A patch of protein surface that mixes acidic, basic and greasy side chains poses an awkward problem: a binder has to cover the hydrocarbon without stranding the charges beside it. The site on Drosophila GH25086 is such a patch, with glutamates, arginines and nonpolar residues sharing a helix, and strands running alongside.

The target sequence is: MRTTRNYCNDKKLKNLVTFPEITIGQGKLKYIIAKVFVHDESEQSKIVIRGVPRVKYHFDVYDQLQKEASAQDLCTECLGGGQMVHDNDKKYIKIYGRLQRLGKADHLETREILRANSQYAAYNIDAESIGMDI

The starting binder is an antibody Fv: VH: EVQLVESGGGLVQPGGSLRLSCAASGFTFEDRFMSWVRQAPGKGLEWVANILKDGSVKYYLDSLKGRFTISRDNAKNSLYLQMNSLRAEDTAVYYCARLDTKLLLSFDPWGQGTLVTVSS VL: DIQMTQSPSSLSASVGDRVTITCRASQGINNDLAWYQQKPGKAPKLLLYAASSLHSGVPSRFSGSGSGTDFTLTISSLQPEDFATYYCQQSNRIPYTFGQGTKVEIK

Structure prediction before any mutation:
């Protein structure tokens, strides 16, 4: 009986697996990088990126993610953020700006996550990495 | 002292499987990206795969996708490479390496490597 | 894929010589370039990152220059321990790629 998974945990795990990894708008964005996870399962997590145009604060981006995750019975932890330019016509992304008090995430980590995704694998992605936010 | 120690190499027939392990020590493993890089005997270096901090973000040299699976167990400070459907051209020394964002995604340090030989 | 071409493939030099190795990328990689040294039977060792930044513990006789597509590793005065194979590596695009190597041999 212990070897069969709890049916409620199987549903939460399915929600995590299907949870969108990357959702970023076009143009100049505020972006965050965050961990999404099943609350009582420390190894059941996913790193996600959200970028939203025309919002006042980075917290607004994280708040939208928290609502999205909560609707799927998932928890979040913000890892950091910054600014992003997303130009789909040029296949170009720029990641820059000062990290907010949202976490310690490195823009190079965001770049590698984007490059691992098939949608952005062919993009030219510039990331400000060393010395910009410390 | 930062150390990476690979194991699991050996002789295997074509079509066979092997699982490589890499034991990490001397740094906070869960905070770092990890990689496998290989080198055929007498040849140059070839990148195999990366895995990011939480293990859910991973990517491979395209020709190896579907045959090789990179994984990590952060509780055990361990990195793995599952290699299936092995071919003669997979014969190489396989290195475990830390991929460092502070060094603009350079590999530092490397393990000493484990030899995989795929031969009839 | 970004092809990394090193020149020369091998060279012979004497202790004290100035050695220059070039690495050319098939397209622009900004400064996302590293240099490694590998001795026979040993793992590669990072020498330089970001094209020109000297890694901790690497002797100052090693230097790097370049950006974009053309990069150079220079050893200002070759020492006996510098006889090895040298590789460049780019991290600007997936897949990460290495040059074919440059073997530096004793003359």
């Amino acid at each position: 009986m212990r070897t069969t998974r709890n049916y409620c945990n199987d549903k939460k795990l399915k929600n995590l697996v299907t949870f969108p990894e990357i959702t970023i708008g076009q143009g100049k964005l505020k972006y965050i990088i965050a961990k999404v996870f099943v609350h009582d399962e420390s190894e059941q997590s996913k790193i996600v990126i959200r970028g939203v145009p025309r919002v006042k604060y980075h917290f607004d981006v994280y708040d939208q993610l928290q609502k999205e995750a909560s609707a799927q019975d998932l928890c979040t932890e913000c890892l950091g953020g910054g600014q992003m330019v997303h130009d789909n016509d040029k296949k170009y992304i720029k990641i820059y700006g000062r990290l907010q008090r949202l976490g310690k995430a490195d823009h190079l980590e965001t770049r590698e996550i984007l490059r691992a995704n098939s949608q952005y694998a062919a993009y030219n992605i510039d990331a400000e990495s060393i010395g910009m936010d410390i | 002292e930062v150390q990476l120690v690979e194991s699991g190499g050996g002789l295997v027939q074509p079509g066979g499987s092997l699982r490589l392990s890499c034991a990490a020590s001397g740094f906070t493993f869960e905070d770092r990206f990890m990689s496998w890089v290989r080198q055929a005997p007498g040849k140059g270096l070839e990148w195999v795969a990366n895995i990011l901090k939480d293990g859910s973000v991973k990517y491979y040299l395209d020709s190896l996708k579907g045959r090789f699976t990179i994984s990590r167990d952060n509780a055990k400070n361990s990195l793995y490479l599952q290699m299936n459907s092995l071919r003669a051209e997979d014969t190489a020394v396989y290195y475990c390496a830390r991929l460092d964002t502070k060094l603009l995604l350079s590999f530092d340090p490397w393990g000493q490597g484990t030899l995989v030989t795929v031969s009839s | 894929d970004i092809q990394m071409t090193q020149s020369p493939s091998s060279l012979s030099a004497s202790v004290g010589d100035r050695v220059t190795i070039t690495c050319r990328a098939s397209q622009g990689i900004n400064n996302d370039l590293a240099w490694y040294q590998q001795k026979p039977g040993k793992a590669p060792k990072l020498l330089l990152y970001a094209a020109s930044s000297l890694h901790s513990g690497v002797p100052s006789r090693f230097s790097g220059s370049g950006s974009g597509t053309d990069f150079t590793l220079t050893i200002s005065s070759l020492q006996p321990e510098d006889f090895a194979t040298y590789y460049c590596q780019q991290s600007n695009r997936i897949p990460y790629t290495f040059g074919q190597g440059t073997k530096v041999e004793i003359k």

All structures and binding outcomes here come from computation, and none has been measured. H: and L: mark the binder's heavy and light chains, residues without a prefix belong to the target, and each chain is numbered sequentially.

## Round 1: L:N92K

With L:N92K, predicted binding is improved. The asparagine in CDR-L3 makes only a backbone hydrogen bond to R115. Lysine keeps it, adds a hydrogen bond to the I125 backbone and forms a salt bridge with D126, while H:L104 gains contact with L108. The new charge pair probably outweighs the cost of lying near positive R111. This variant becomes the template, the design on which further mutations are made.

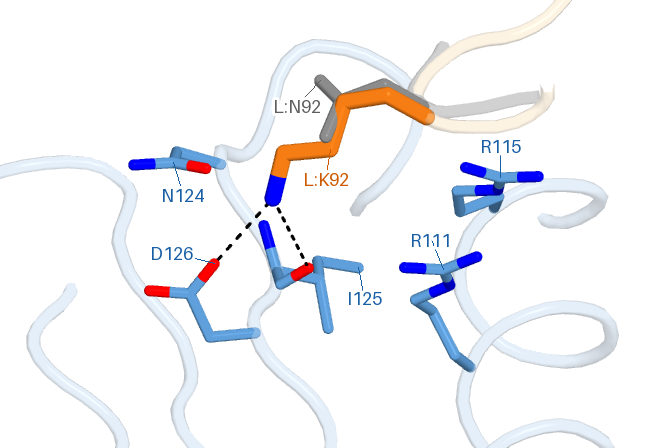
L:N92K near R111, R115, I125 and D126, with the old side chain gray, the new one orange and target residues blue. Each close-up shows one of several predicted models, with close polar atoms joined by dashes; the description keeps to bonds found in a majority of the models.

## Round 2: L:S53N

L:S53N leaves predicted binding essentially unchanged. Neither side chain at this CDR-L2 position holds a steady contact with the target, and small packing shifts elsewhere appear to matter little. The template keeps serine.

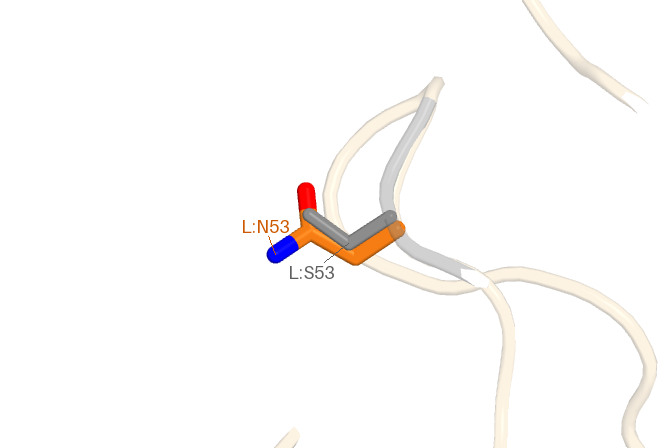
L:S53N, with no target residue near enough to draw.

## Round 3: L:K92R

The L:K92R variant is predicted to bind about as tightly as the template. Arginine preserves the D126 salt bridge and the backbone bond to R115, but drops the bond to I125. That suggests positive charge matters more here than the extra hydrogen bond. Lysine stays.

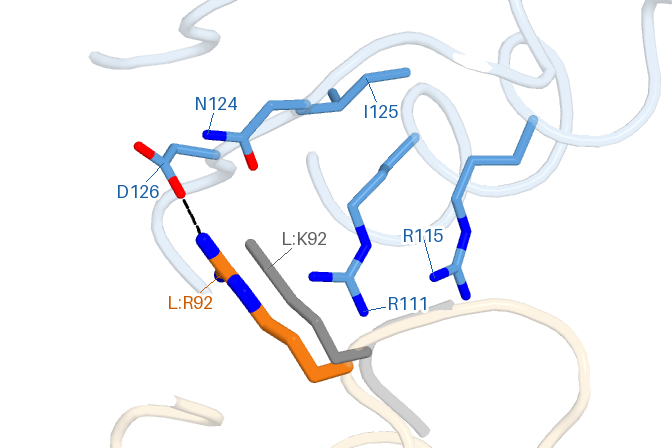
L:K92R beside R111, R115, I125 and D126.

## Round 4: H:F33L and H:V57P

Together, H:F33L and H:V57P make the design far less likely to bind, by the model, and are dropped. In the template, H:F33 lies against E109 and E112, and H:V57 against I113. The variant cannot be placed reliably on the target. Losing the ring could thin the packing, or proline could distort CDR-H2.

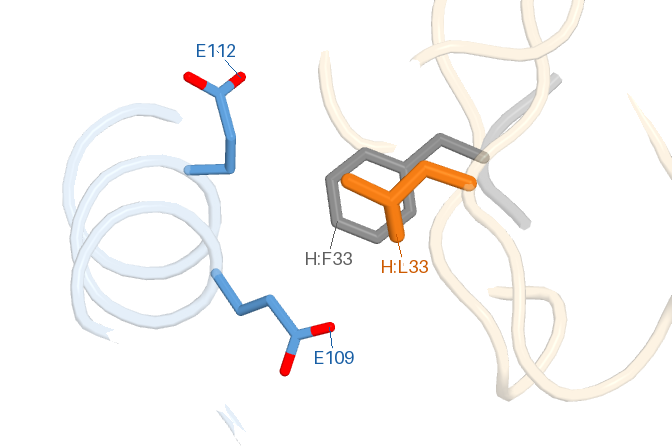
H:F33L with E109 and E112.

## Round 5: H:F33V, L:S91G and L:K92F

Combining H:F33V, L:S91G and L:K92F sharply reduces predicted binding, so the template stands. No trustworthy complex emerges, leaving only the old contacts as clues. Valine offers the helix less surface, glycine may loosen a backbone that bonds to R111 and R115, and phenylalanine cannot form a salt bridge with D126.

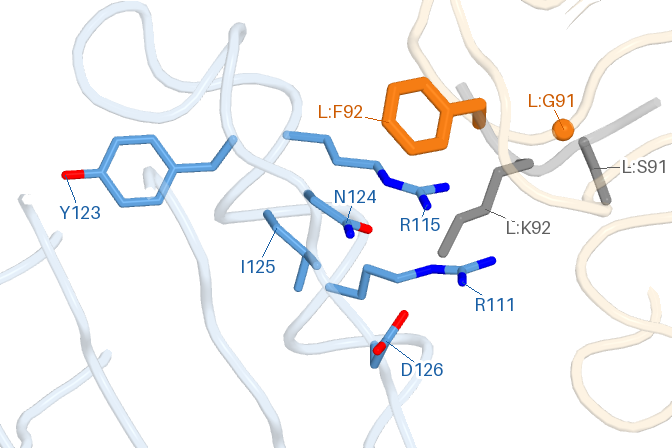
L:K92F and L:S91G near R111, R115, I125 and D126.

## Round 6: H:F33N, H:L105N and L:I94E

H:F33N, H:L105N and L:I94E are jointly expected to hurt badly, and none is kept. Three nonpolar side chains that rest on E109, E112 and R115 turn polar, and the binding geometry becomes uncertain. Glutamate and arginine have hydrocarbon stems beneath their charged tips, which may be why greasy neighbors suit them here.

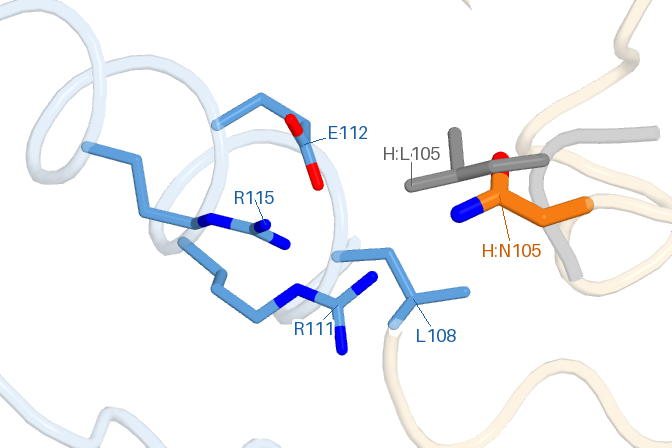
H:L105N among L108, R111, E112 and R115.

## Round 7: L:N31L, L:D32A and L:I94V

The variant carrying L:N31L, L:D32A and L:I94V is predicted to bind more tightly and becomes the template. In CDR-L1, L:L31 reaches M132, where asparagine has no stable partner. L:A32 gives up a salt bridge with R111 and only grazes I134, while L:V94 maintains the packing against R115. H:L104 and L:K92 also gain contact with I134. Better nonpolar coverage of M132 and I134 plausibly repays the lost salt bridge, though no single mutation can take the credit.

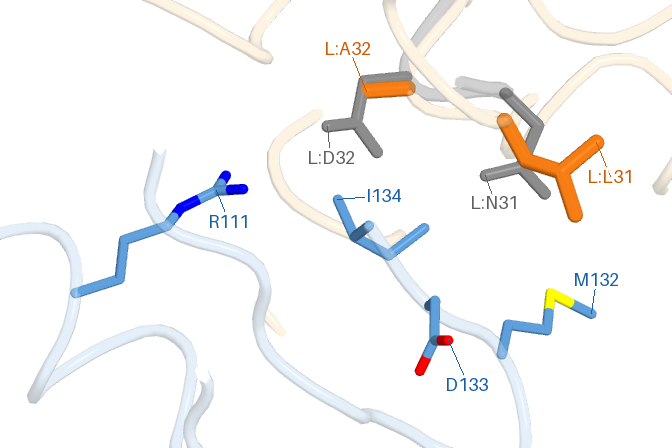
L:N31L and L:D32A with R111, M132, D133 and I134.

## Round 8: H:F33Y and H:L52Q

After H:F33Y and H:L52Q, predicted binding is greatly reduced, and the template is retained. The original pair covers E109, E112 and I113. Both replacements add polar groups that may be costly to bury, but without a dependable structure this remains an inference.

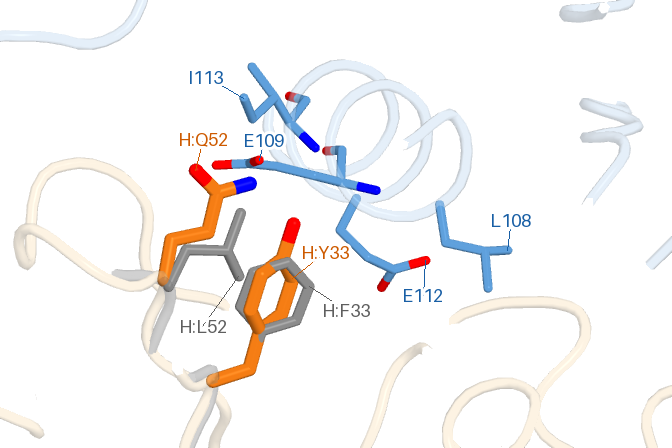
H:L52Q and H:F33Y laid onto the earlier design's pose, near L108, E109, E112 and I113.

## Round 9: L:V94R

L:V94R alone makes binding much less likely, by the model. Valine rests against R115, and with arginine the model settles on no convincing arrangement. A long, positive side chain probably crowds and repels the target's own arginine. Valine remains.

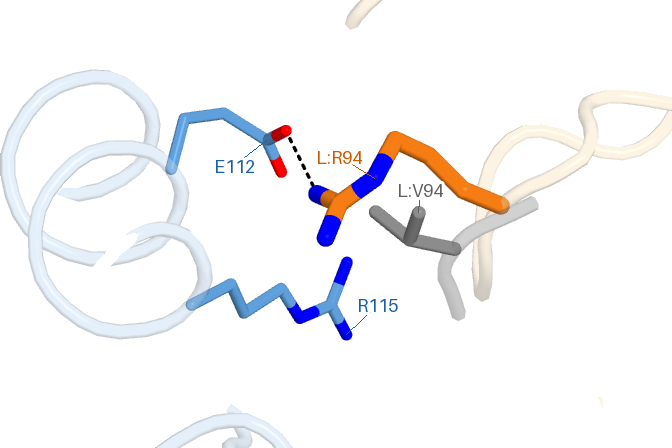
L:V94R next to E112 and R115.

## Round 10: H:L104E, H:L105E and L:A50M

With H:L104E, H:L105E and L:A50M, the design is predicted to bind far more weakly and is set aside. The template's CDR-H3 leucines cover I134, L108 and E112, while L:A50 brushes M132. The variant's placement is unresolved, but two acids would likely fit poorly against nonpolar side chains and negative E112.

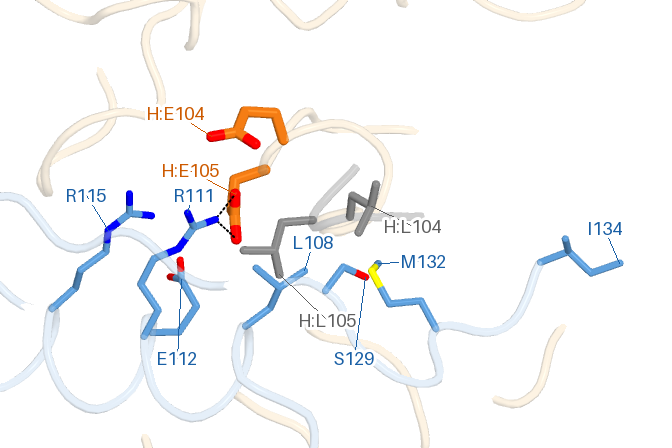
H:L104E and H:L105E with L108, R111, E112, M132 and I134.

## Round 11: H:T101S and H:L104F

Pairing H:T101S with H:L104F is expected to hurt a great deal. Serine keeps the hydrogen bond to D106 and contact with L108, losing only threonine's packing against D106. Phenylalanine spreads beyond I134 to S129, I130 and M132. These contacts do not explain so large a drop, and touching more of the target is evidently no guarantee. Neither mutation is kept.

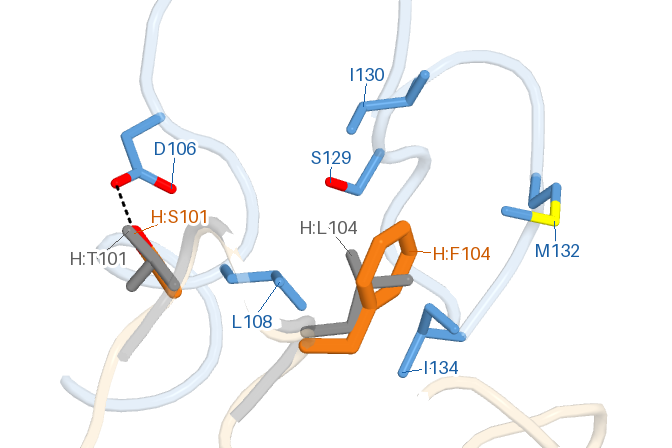
H:T101S and H:L104F near D106, L108, I130, M132 and I134.

## Round 12: H:N50W and H:V57N

H:N50W plus H:V57N strongly reduces predicted binding, leaving the template as it is. Tryptophan presses on E112 and A116, where asparagine only skims E112, and H:N57 trades packing on I113 for a hydrogen bond to E21. H:L52 shifts from E112 to I47, H:Y59 loses its hydrogen bond to E112, and L:R93 moves against like-charged R115. The bulky ring may be displacing its neighbors, though its effect is not isolated.

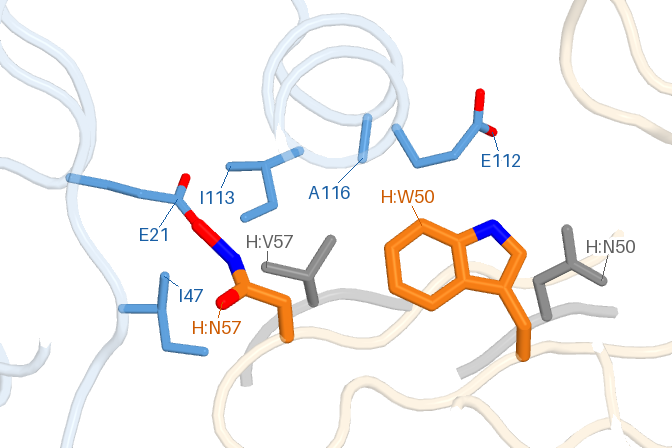
H:N50W and H:V57N with E21, I47, E112, I113 and A116.

## Round 13: L:A50M

On its own, L:A50M is predicted to weaken binding. Alanine's light touch on M132 disappears, and methionine finds no lasting partner. L:K92 also loses its closeness to R111, which should if anything ease repulsion, so the contacts leave the result largely unexplained. Alanine stays. The drop is smaller than in round 10, suggesting that the glutamates add to the harm there.

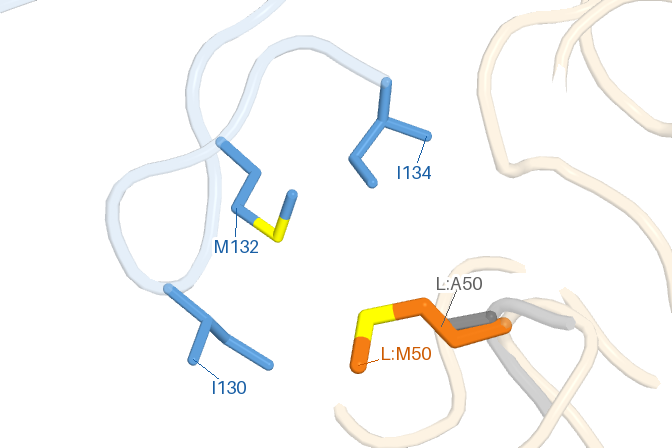
L:A50M beside I130, M132 and I134.

## Round 14: H:E30S and L:S91V

H:E30S and L:S91V make the design more likely to bind, by the model, and both enter the template. The heavy-chain position has no steady target contact before or after, and L:V91 makes the same backbone hydrogen bond to R111 as serine. The contacts give no reason for the gain; a steadier loop or a change in overall charge is possible.

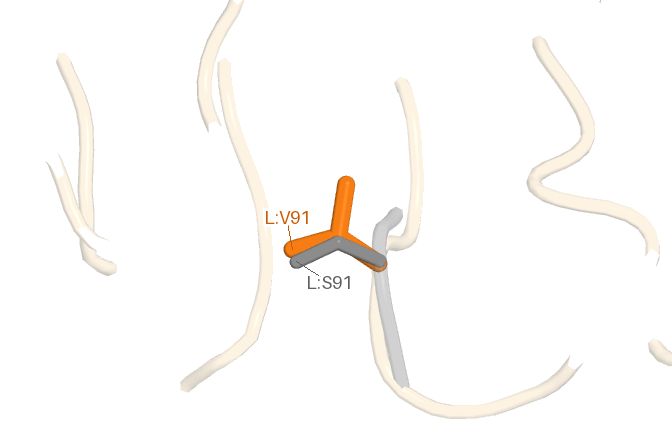
L:S91V, with no target residue close enough to be shown.

## Round 15: H:L52I and H:L105V

Introducing H:L52I and H:L105V gives much weaker predicted binding, and both are discarded. The leucines flank E112, with H:L52 also touching I113 and H:L105 touching L108. The variant has no well-defined bound position. Both replacements are nonpolar but branch nearer the backbone, so shape and reach seem to matter at one or both sites.

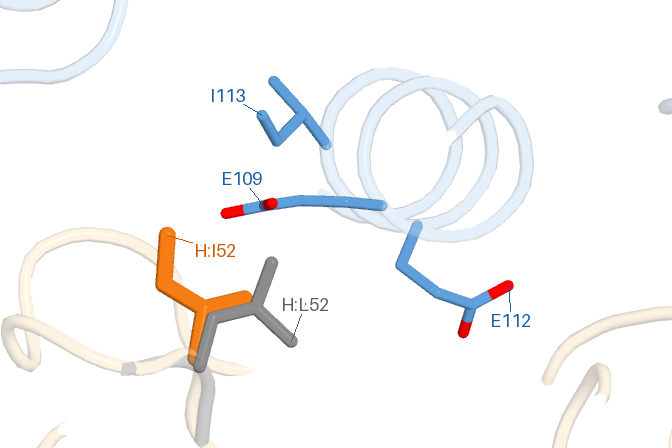
H:L52I laid onto the earlier design's pose, with E109, E112 and I113.

## The resulting design

The best design is the round 14 template, which has a confidently modelled interface and is predicted to bind far more tightly than the start. It carries H:E30S, L:N31L, L:D32A, L:S91V, L:N92K and L:I94V.

Its sequence is: VH: EVQLVESGGGLVQPGGSLRLSCAASGFTFSDRFMSWVRQAPGKGLEWVANILKDGSVKYYLDSLKGRFTISRDNAKNSLYLQMNSLRAEDTAVYYCARLDTKLLLSFDPWGQGTLVTVSS VL: DIQMTQSPSSLSASVGDRVTITCRASQGINLALAWYQQKPGKAPKLLLYAASSLHSGVPSRFSGSGSGTDFTLTISSLQPEDFATYYCQQVKRVPYTFGQGTKVEIK

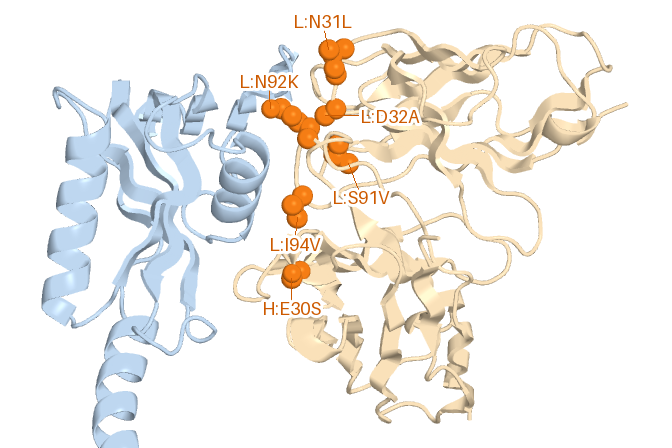
The whole final complex, with the target pale blue, the binder pale orange and side chains that differ from the start as orange spheres.

## What this target wants

Along the helix, the predictions favor keeping the original nonpolar cover: H:F33, H:L52, H:V57 and H:L105 over L108, E109, E112 and I113. Every change to this group fares badly, although always alongside other mutations. Polar partners surround it, with H:K53 pairing with E109, H:Y59 and L:Y96 bonding to E112, and H:T101 bonding to D106.

Toward the strands, they favor a positive side chain at L:92 for D126, and leucines at L:31 and H:104 for M132 and I134. Small residues suit L:32 and L:50, a modest aliphatic one suits L:94 against R115, and L:91 holds R111 through its backbone.

The predictions argue against a positive charge at L:94, polar or acidic replacements in the heavy chain's nonpolar cover, and extra bulk at L:50. With less certainty, they also argue against large rings at H:50 and H:104, even where these touch more of the target.